Side-chain swaps in a minibinder against a Bradyrhizobium CsgD family regulator

The target was a DNA-binding CsgD family transcriptional regulator from Bradyrhizobium.

Target sequence: MSDVDERVVVLSQREVECLRWVENGKSSWAIGVILNVSDNTVNFHIKNAMRKLDASTRTQAVVKARRLSLI

Starting binder sequence: SDEEIREIIEELFDKLEDLLEKIKDLLEEGDEKHVEELDKLFDKVWDLLDKARREHAKIDDEEAKAKFAAKIAKLEKLFDKLHFYFLRMLQ

Here is the predicted structure of the unmutated complex.
Amino acid sequence: MSDVDERVVVLSQREVECLRWVENGKSSWAIGVILNVSDNTVNFHIKNAMRKLDASTRTQAVVKARRLSLI
Amino acid sequence: SDEEIREIIEELFDKLEDLLEKIKDLLEEGDEKHVEELDKLFDKVWDLLDKARREHAKIDDEEAKAKFAAKIAKLEKLFDKLHFYFLRMLQ
């Protein structure tokens, strides 16, 4: 059993929803239409997800979230 | 003004077309060495498409608004197709 804790990433429900639509190629504007929120709100969720995943791009965030089974 | 907004969107179209063509060229090469560059290019296109939509929302003239909406939608479809292909390549 490792004595070093790995970073635990927890994404909110909205962050998961936004990343799933990013995976489907949707812009923040399109996601905002789908989720009935502003694109600024969508960008907030994506940026938070990216920060939690230590991802510098939306694609990296999607790939990392998938590898961690968060989406 | 409406004219200033249209000029901004036309500049965004030029940038988007250039970036999407570059993405298309790099994907056609199919070399894994381009993954990092493609990654950054897709993110840049996302930002410009969002900006185009924000500026488009400011247009008052309905005929102009419909014409710009159609071109933005065309670029979004191309982006979606290219990004979907990129994600498959990464799997």

All structures and outcomes below are predictions from a structural model, plausible but untested by experiment.

1. E76R, in binder helix 3, was computed to be unfavorable relative to the starting design. The glutamate had only grazed target S27, whereas the arginine reached target W29 and the binder shifted. New contacts formed, but binder D39, W46 and D50 lost hydrogen bonds to target Q60 and the K26 and S28 backbones, which may have outweighed the gains. The starting sequence remained the working design.

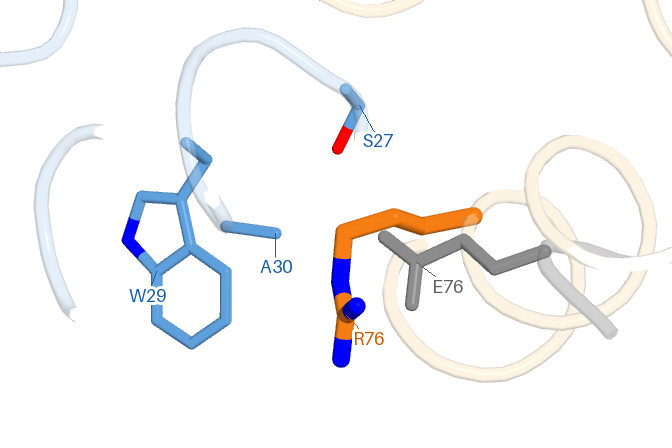
E76R near target S27, W29 and A30, with the old side chain in gray, the new one in orange and target residues in blue. Here and below, any dashes link polar atoms that lie close in one sampled model; a bond that most other predictions lack is treated as absent in the text.

2. H83F, in helix 3, was computed to be strongly favorable. The histidine had hydrogen-bonded to target T59, while the phenylalanine lay against target E23, G25 and T59. Binder W46 also gained contact with target G25, including a backbone hydrogen bond. Glycine leaves the backbone exposed, and a broad nonpolar ring probably covered this patch better. The mutant became the working design.

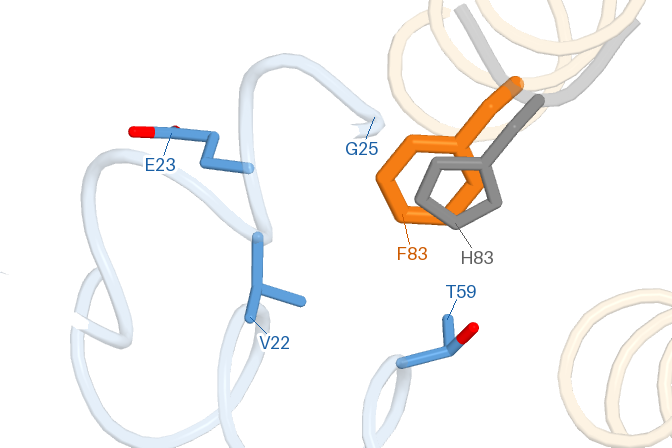
H83F beside target V22, E23, G25 and T59.

3. For D39S, in binder helix 2, the computed effect was unfavorable. The aspartate had hydrogen-bonded to both T57 and Q60 of the target. Serine kept the T57 bond and touched target T59 but lost Q60, presumably because a short hydroxyl could not bridge these partners as a carboxylate did. The aspartate was retained.

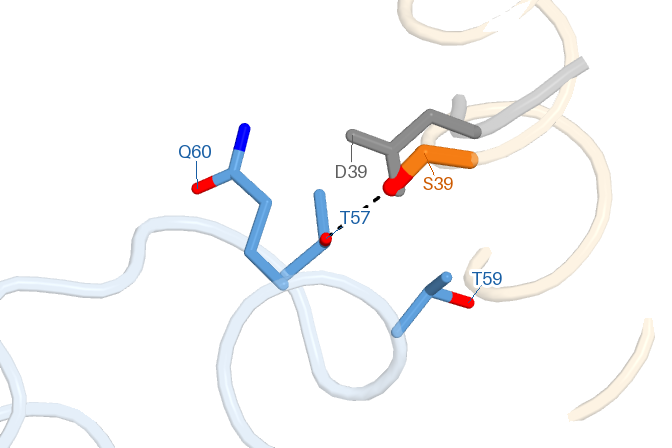
D39S with target T57, T59 and Q60.

4. L87F, in helix 3, was computed to be highly unfavorable and was discarded. Like leucine, the phenylalanine rested on target E23, and it also reached V62. However, binder F83 and F86 lost target T59, and binder W46 lost its hydrogen bond to target G25. The bulkier ring may have pushed its neighbors off the surface.

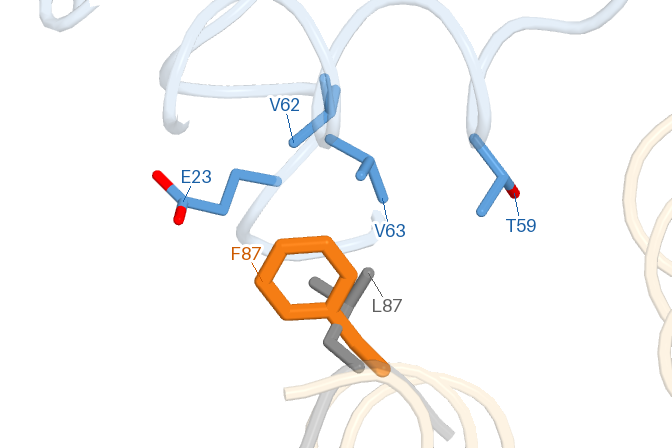
L87F among target E23, T59, V62 and V63.

5. Together, the helix 3 swaps F83L, L87A and L90R were computed to be very unfavorable, and the mutant could not be placed reliably on the target. F83 and L87 had covered the patch around target E23, and L90 had brushed target T59 and V63. Less nonpolar bulk or the added charge could have been responsible. None of the swaps was kept.

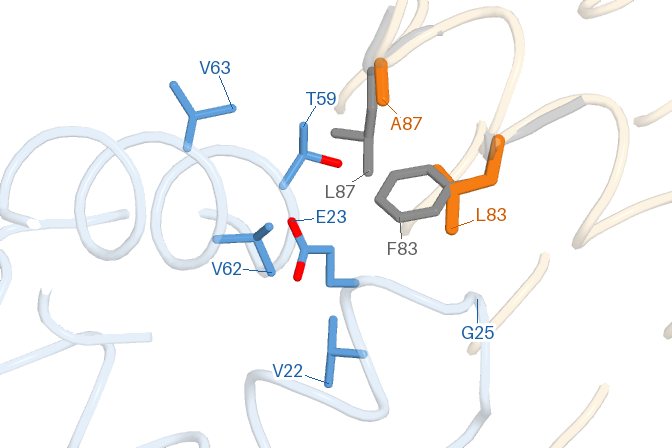
F83L and L87A, overlaid on the earlier design's pose, near target E23, G25, T59 and V62.

6. A mutant combining D43H and R53K in helix 2 with F83Y in helix 3 was computed to be strongly unfavorable, with no dependable binding geometry. Binder D43 had formed a salt bridge and hydrogen bonds with target R58, binder R53 had leaned on target W29, and binder F83 had covered target E23, G25 and T59. Removing the carboxylate was a plausible cause, though not an isolated one. The working design stood.

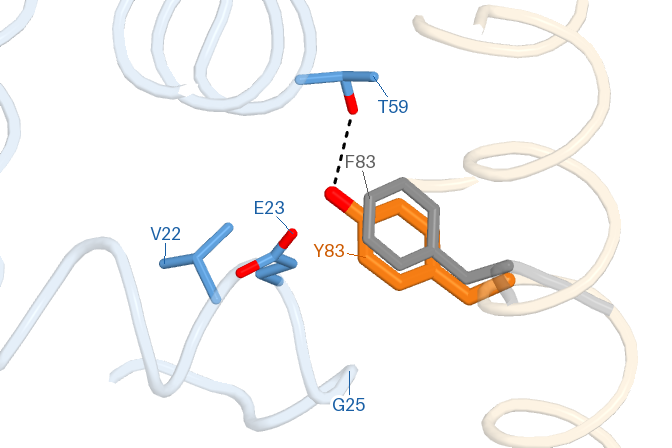
F83Y next to target V22, E23, G25 and T59.

7. R54K, in helix 2, was computed to be markedly unfavorable and was dropped. Lysine preserved the salt bridge to target D39 but lost arginine's contact with target W29, and binder W46 came away from target G25. Charge alone was apparently insufficient, perhaps because arginine's flat guanidinium group lies well against an indole ring.

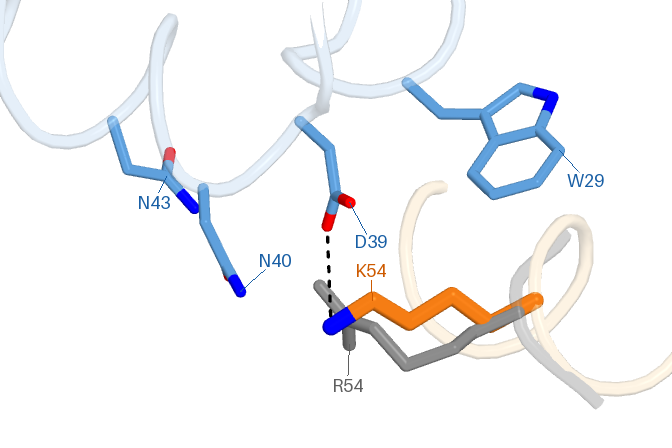
R54K with target W29, D39, N40 and N43.

8. D43E and W46L in helix 2, made with F79L in helix 3, gave a very unfavorable computed result and no trustworthy model of the complex. Binder D43 had held target R58, binder W46 had spanned target V22, R58 and the G25–S27 loop, and binder F79 had touched target G25. Lengthening the acid or removing either aromatic side chain might have disrupted this region. All three were set aside.

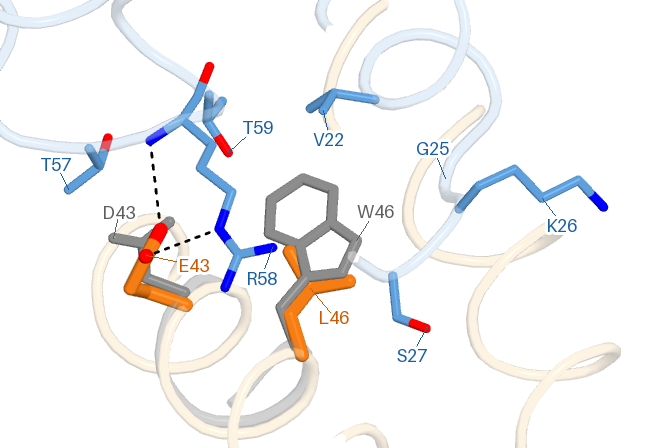
W46L and D43E facing target V22, G25, K26, S27 and R58.

9. The helix 2 swaps W46F, R53N and A57V were jointly computed to be favorable. F46 gave up tryptophan's hydrogen bonds to the target G25 and K26 backbone but nestled against V22, G25, K26, S27 and R58, suggesting that those bonds were dispensable. Binder positions 53 and 57 both still touched target W29, where valine offered more nonpolar surface than alanine. No single swap could be credited, and all three entered the working design.

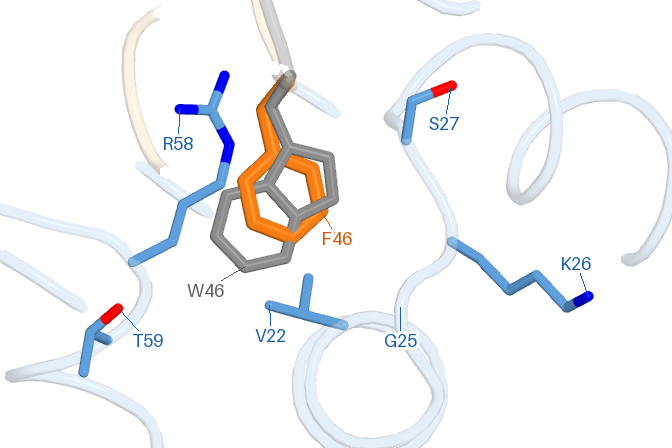
W46F against target V22, G25, K26, S27 and R58.

10. D80E, in helix 3, was computed to be favorable and was carried forward. Both acids touched target G25 and formed a salt bridge with target K26, but glutamate also lay along K26. Its extra methylene probably let it fit this loop more closely, even though binder L87 lost a contact with target V62.

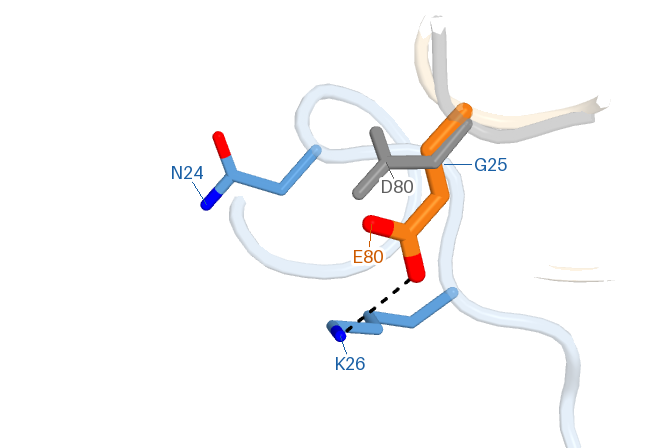
D80E by target N24, G25 and K26.

11. With E76Y, F79I and L87Y, all in helix 3, the computed outcome was highly unfavorable and the binder's placement became uncertain. E76 and F79 had only skimmed target S27 and G25, respectively, whereas L87 had sat against target E23. A ring at position 87 was suspect, as in mutant 4, but the other swaps could have contributed. The working design was unchanged.

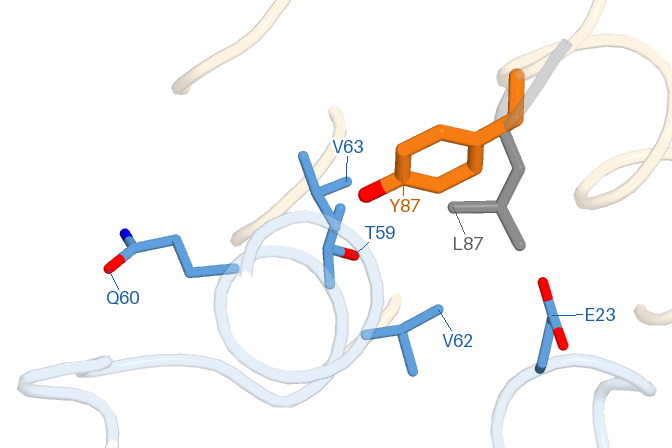
L87Y, superimposed on the earlier design's pose, near target E23, T59, V62 and V63.

12. F46Y, N53P and R54I, in helix 2, were computed to be strongly unfavorable as a set and were rejected. The tyrosine gained hydrogen bonds to target K26 and S28 but left G25. Proline still touched target W29, although it tends to distort helices. Isoleucine lost the salt bridge to target D39 and made little contact with W29. Binder D50 also lost target S27 and sat close to target D39, a potentially repulsive pairing. Any of these costs might have outweighed the new bonds.

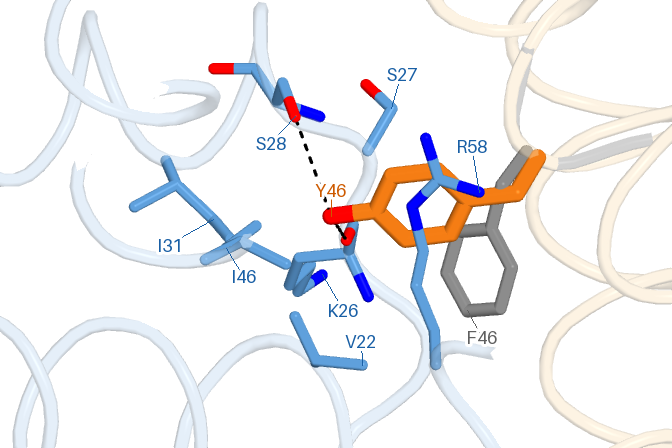
F46Y surrounded by target V22, K26, S27, S28 and R58.

13. Combining D39N and V57A in helix 2 with F83A in helix 3 was computed to be very unfavorable, and no reliable pose emerged. Binder D39 had bonded to target T57 and Q60, binder V57 had met target W29, and binder F83 had covered target E23 and G25. Losing the ring was a likely contributor given mutant 2, but the effects could not be separated. The mutant was not kept.

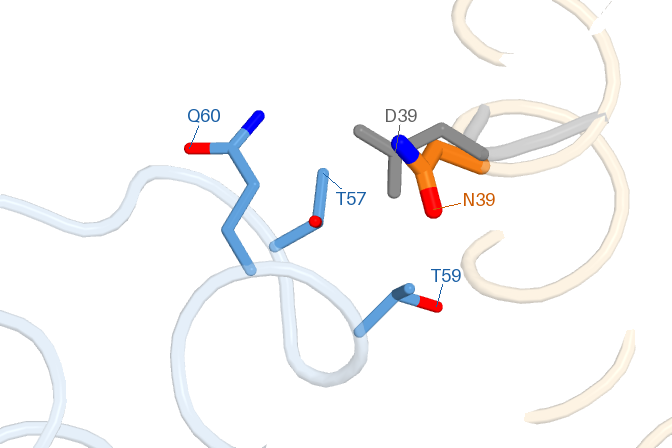
D39N, laid onto the earlier design's pose, with target T57, T59 and Q60.

14. F84Q, in helix 3, was computed to be roughly neutral. Phenylalanine had rested against target N24, while glutamine hydrogen-bonded to that residue's backbone, and binder L87 regained target V62. A polar contact seemed to serve about as well as a nonpolar one here. F84 stayed in the working design.

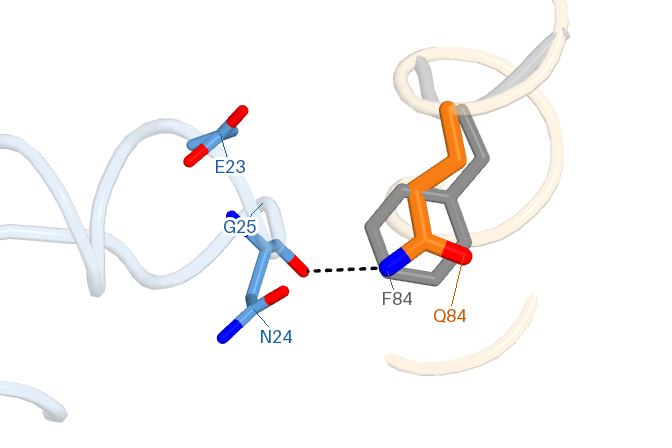
F84Q alongside target E23, N24 and G25.

15. The helix 3 mutant carrying E76Y, E80S and L87I was computed to be markedly unfavorable. Y76 hydrogen-bonded to target S27 and touched A30. S80 bonded to the target G25 backbone but lost glutamate's contacts with K26, and I87 moved from target E23 to T59 and V62. Binder F46 also lost target V22. The contacts singled out no cause, and the swaps were discarded.

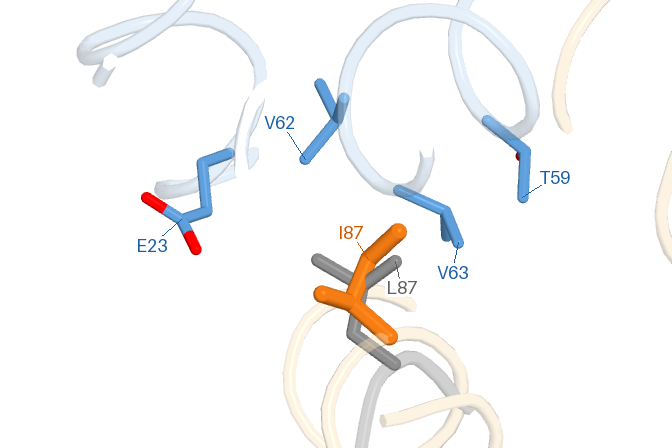
L87I near target E23, T59, V62 and V63.

16. For F84A, in helix 3, the computed effect was essentially neutral. Alanine lost the contact with target N24 and made no other that persisted. Binder L87 picked up target V62 and R66, while binder D43 fitted less closely against target R58. Together with mutant 14, this suggested that position 84 contributed little. The working design was left as it was.

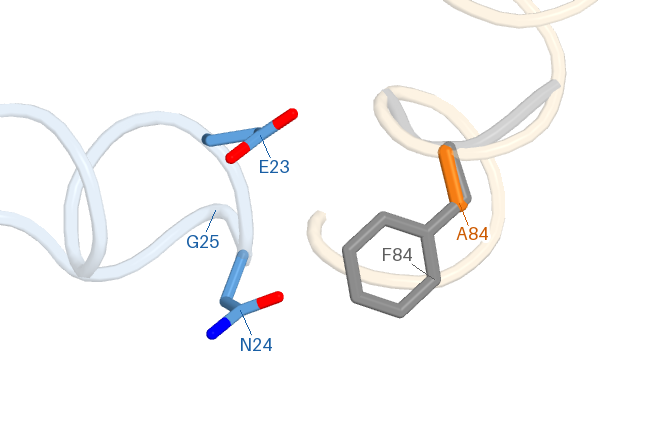
F84A opposite target E23, N24 and G25.

17. E80R, in helix 3, was computed to be about neutral. Arginine replaced the salt bridge to target K26 with a nearby like charge, but it stayed against target G25 and hydrogen-bonded to the side chain and backbone of N24. Those bonds may have compensated, implying that reach mattered more here than charge. E80 was retained.

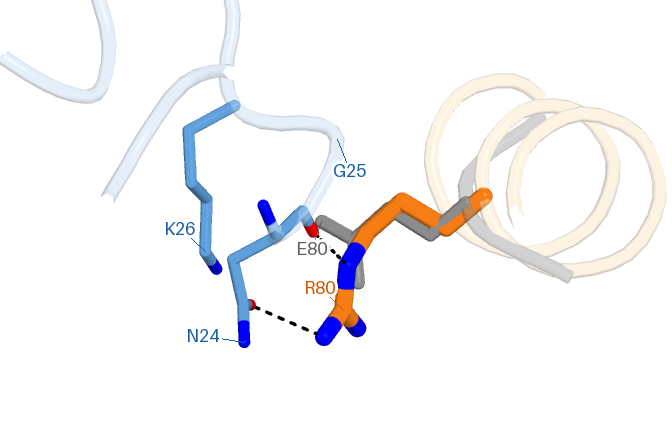
E80R with target N24, G25 and K26.

18. F83Y, in helix 3, was computed to be neither favorable nor unfavorable overall, and F83 was kept. Tyrosine preserved the ring's contacts with target E23 and G25 and added a hydrogen bond to target T59, without evident benefit. This tolerance pointed toward the other swaps as the problem in mutant 6, although the background sequence differed.

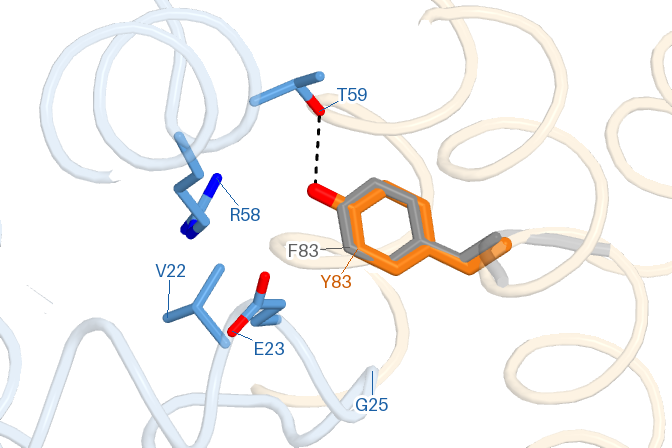
F83Y among target V22, E23, G25, R58 and T59.

The best design overall was mutant 10, which carried W46F, R53N, A57V, D80E and H83F. It was computed to be far more favorable than the starting design, and its interface was modelled with confidence.

Final binder sequence: SDEEIREIIEELFDKLEDLLEKIKDLLEEGDEKHVEELDKLFDKVFDLLDKANREHVKIDDEEAKAKFAAKIAKLEKLFEKLFFYFLRMLQ

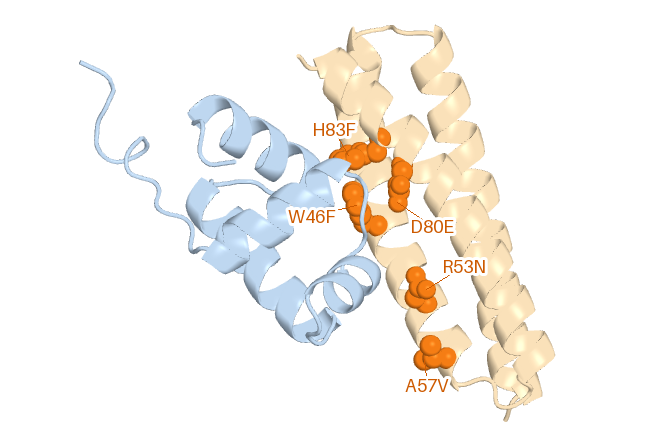
The final complex, with the target in pale blue, the binder in pale orange and side chains that differ from the start as orange spheres.

Against this target, the predictions favored aromatic cover of the surface around its G25, supplied by phenylalanine at binder position 46 and phenylalanine or tyrosine at 83. Along binder helix 2, they favored aspartate at 39 for target T57 and Q60, and arginine at 54 for target W29 and D39. Binder D43 and D47 paired with target R58, and binder D50 bonded to the target's S27–W29 stretch, although these acids were never swapped individually. Binder N53 and V57, adopted along with F46, flanked target W29.

In binder helix 3, the predictions favored leucine at 87 against target E23 and a long polar side chain, glutamate or arginine, at 80. Binder F86 touched target T59 but went untested, and position 84 was permissive. The swaps to avoid were serine at 39, lysine at 54, arginine at 76 and phenylalanine at 87. Mutants that removed the ring at 46 or 83 also fared badly, though always with other swaps present. Added contacts or hydrogen bonds did not by themselves bring a predicted gain, particularly when existing ones were displaced.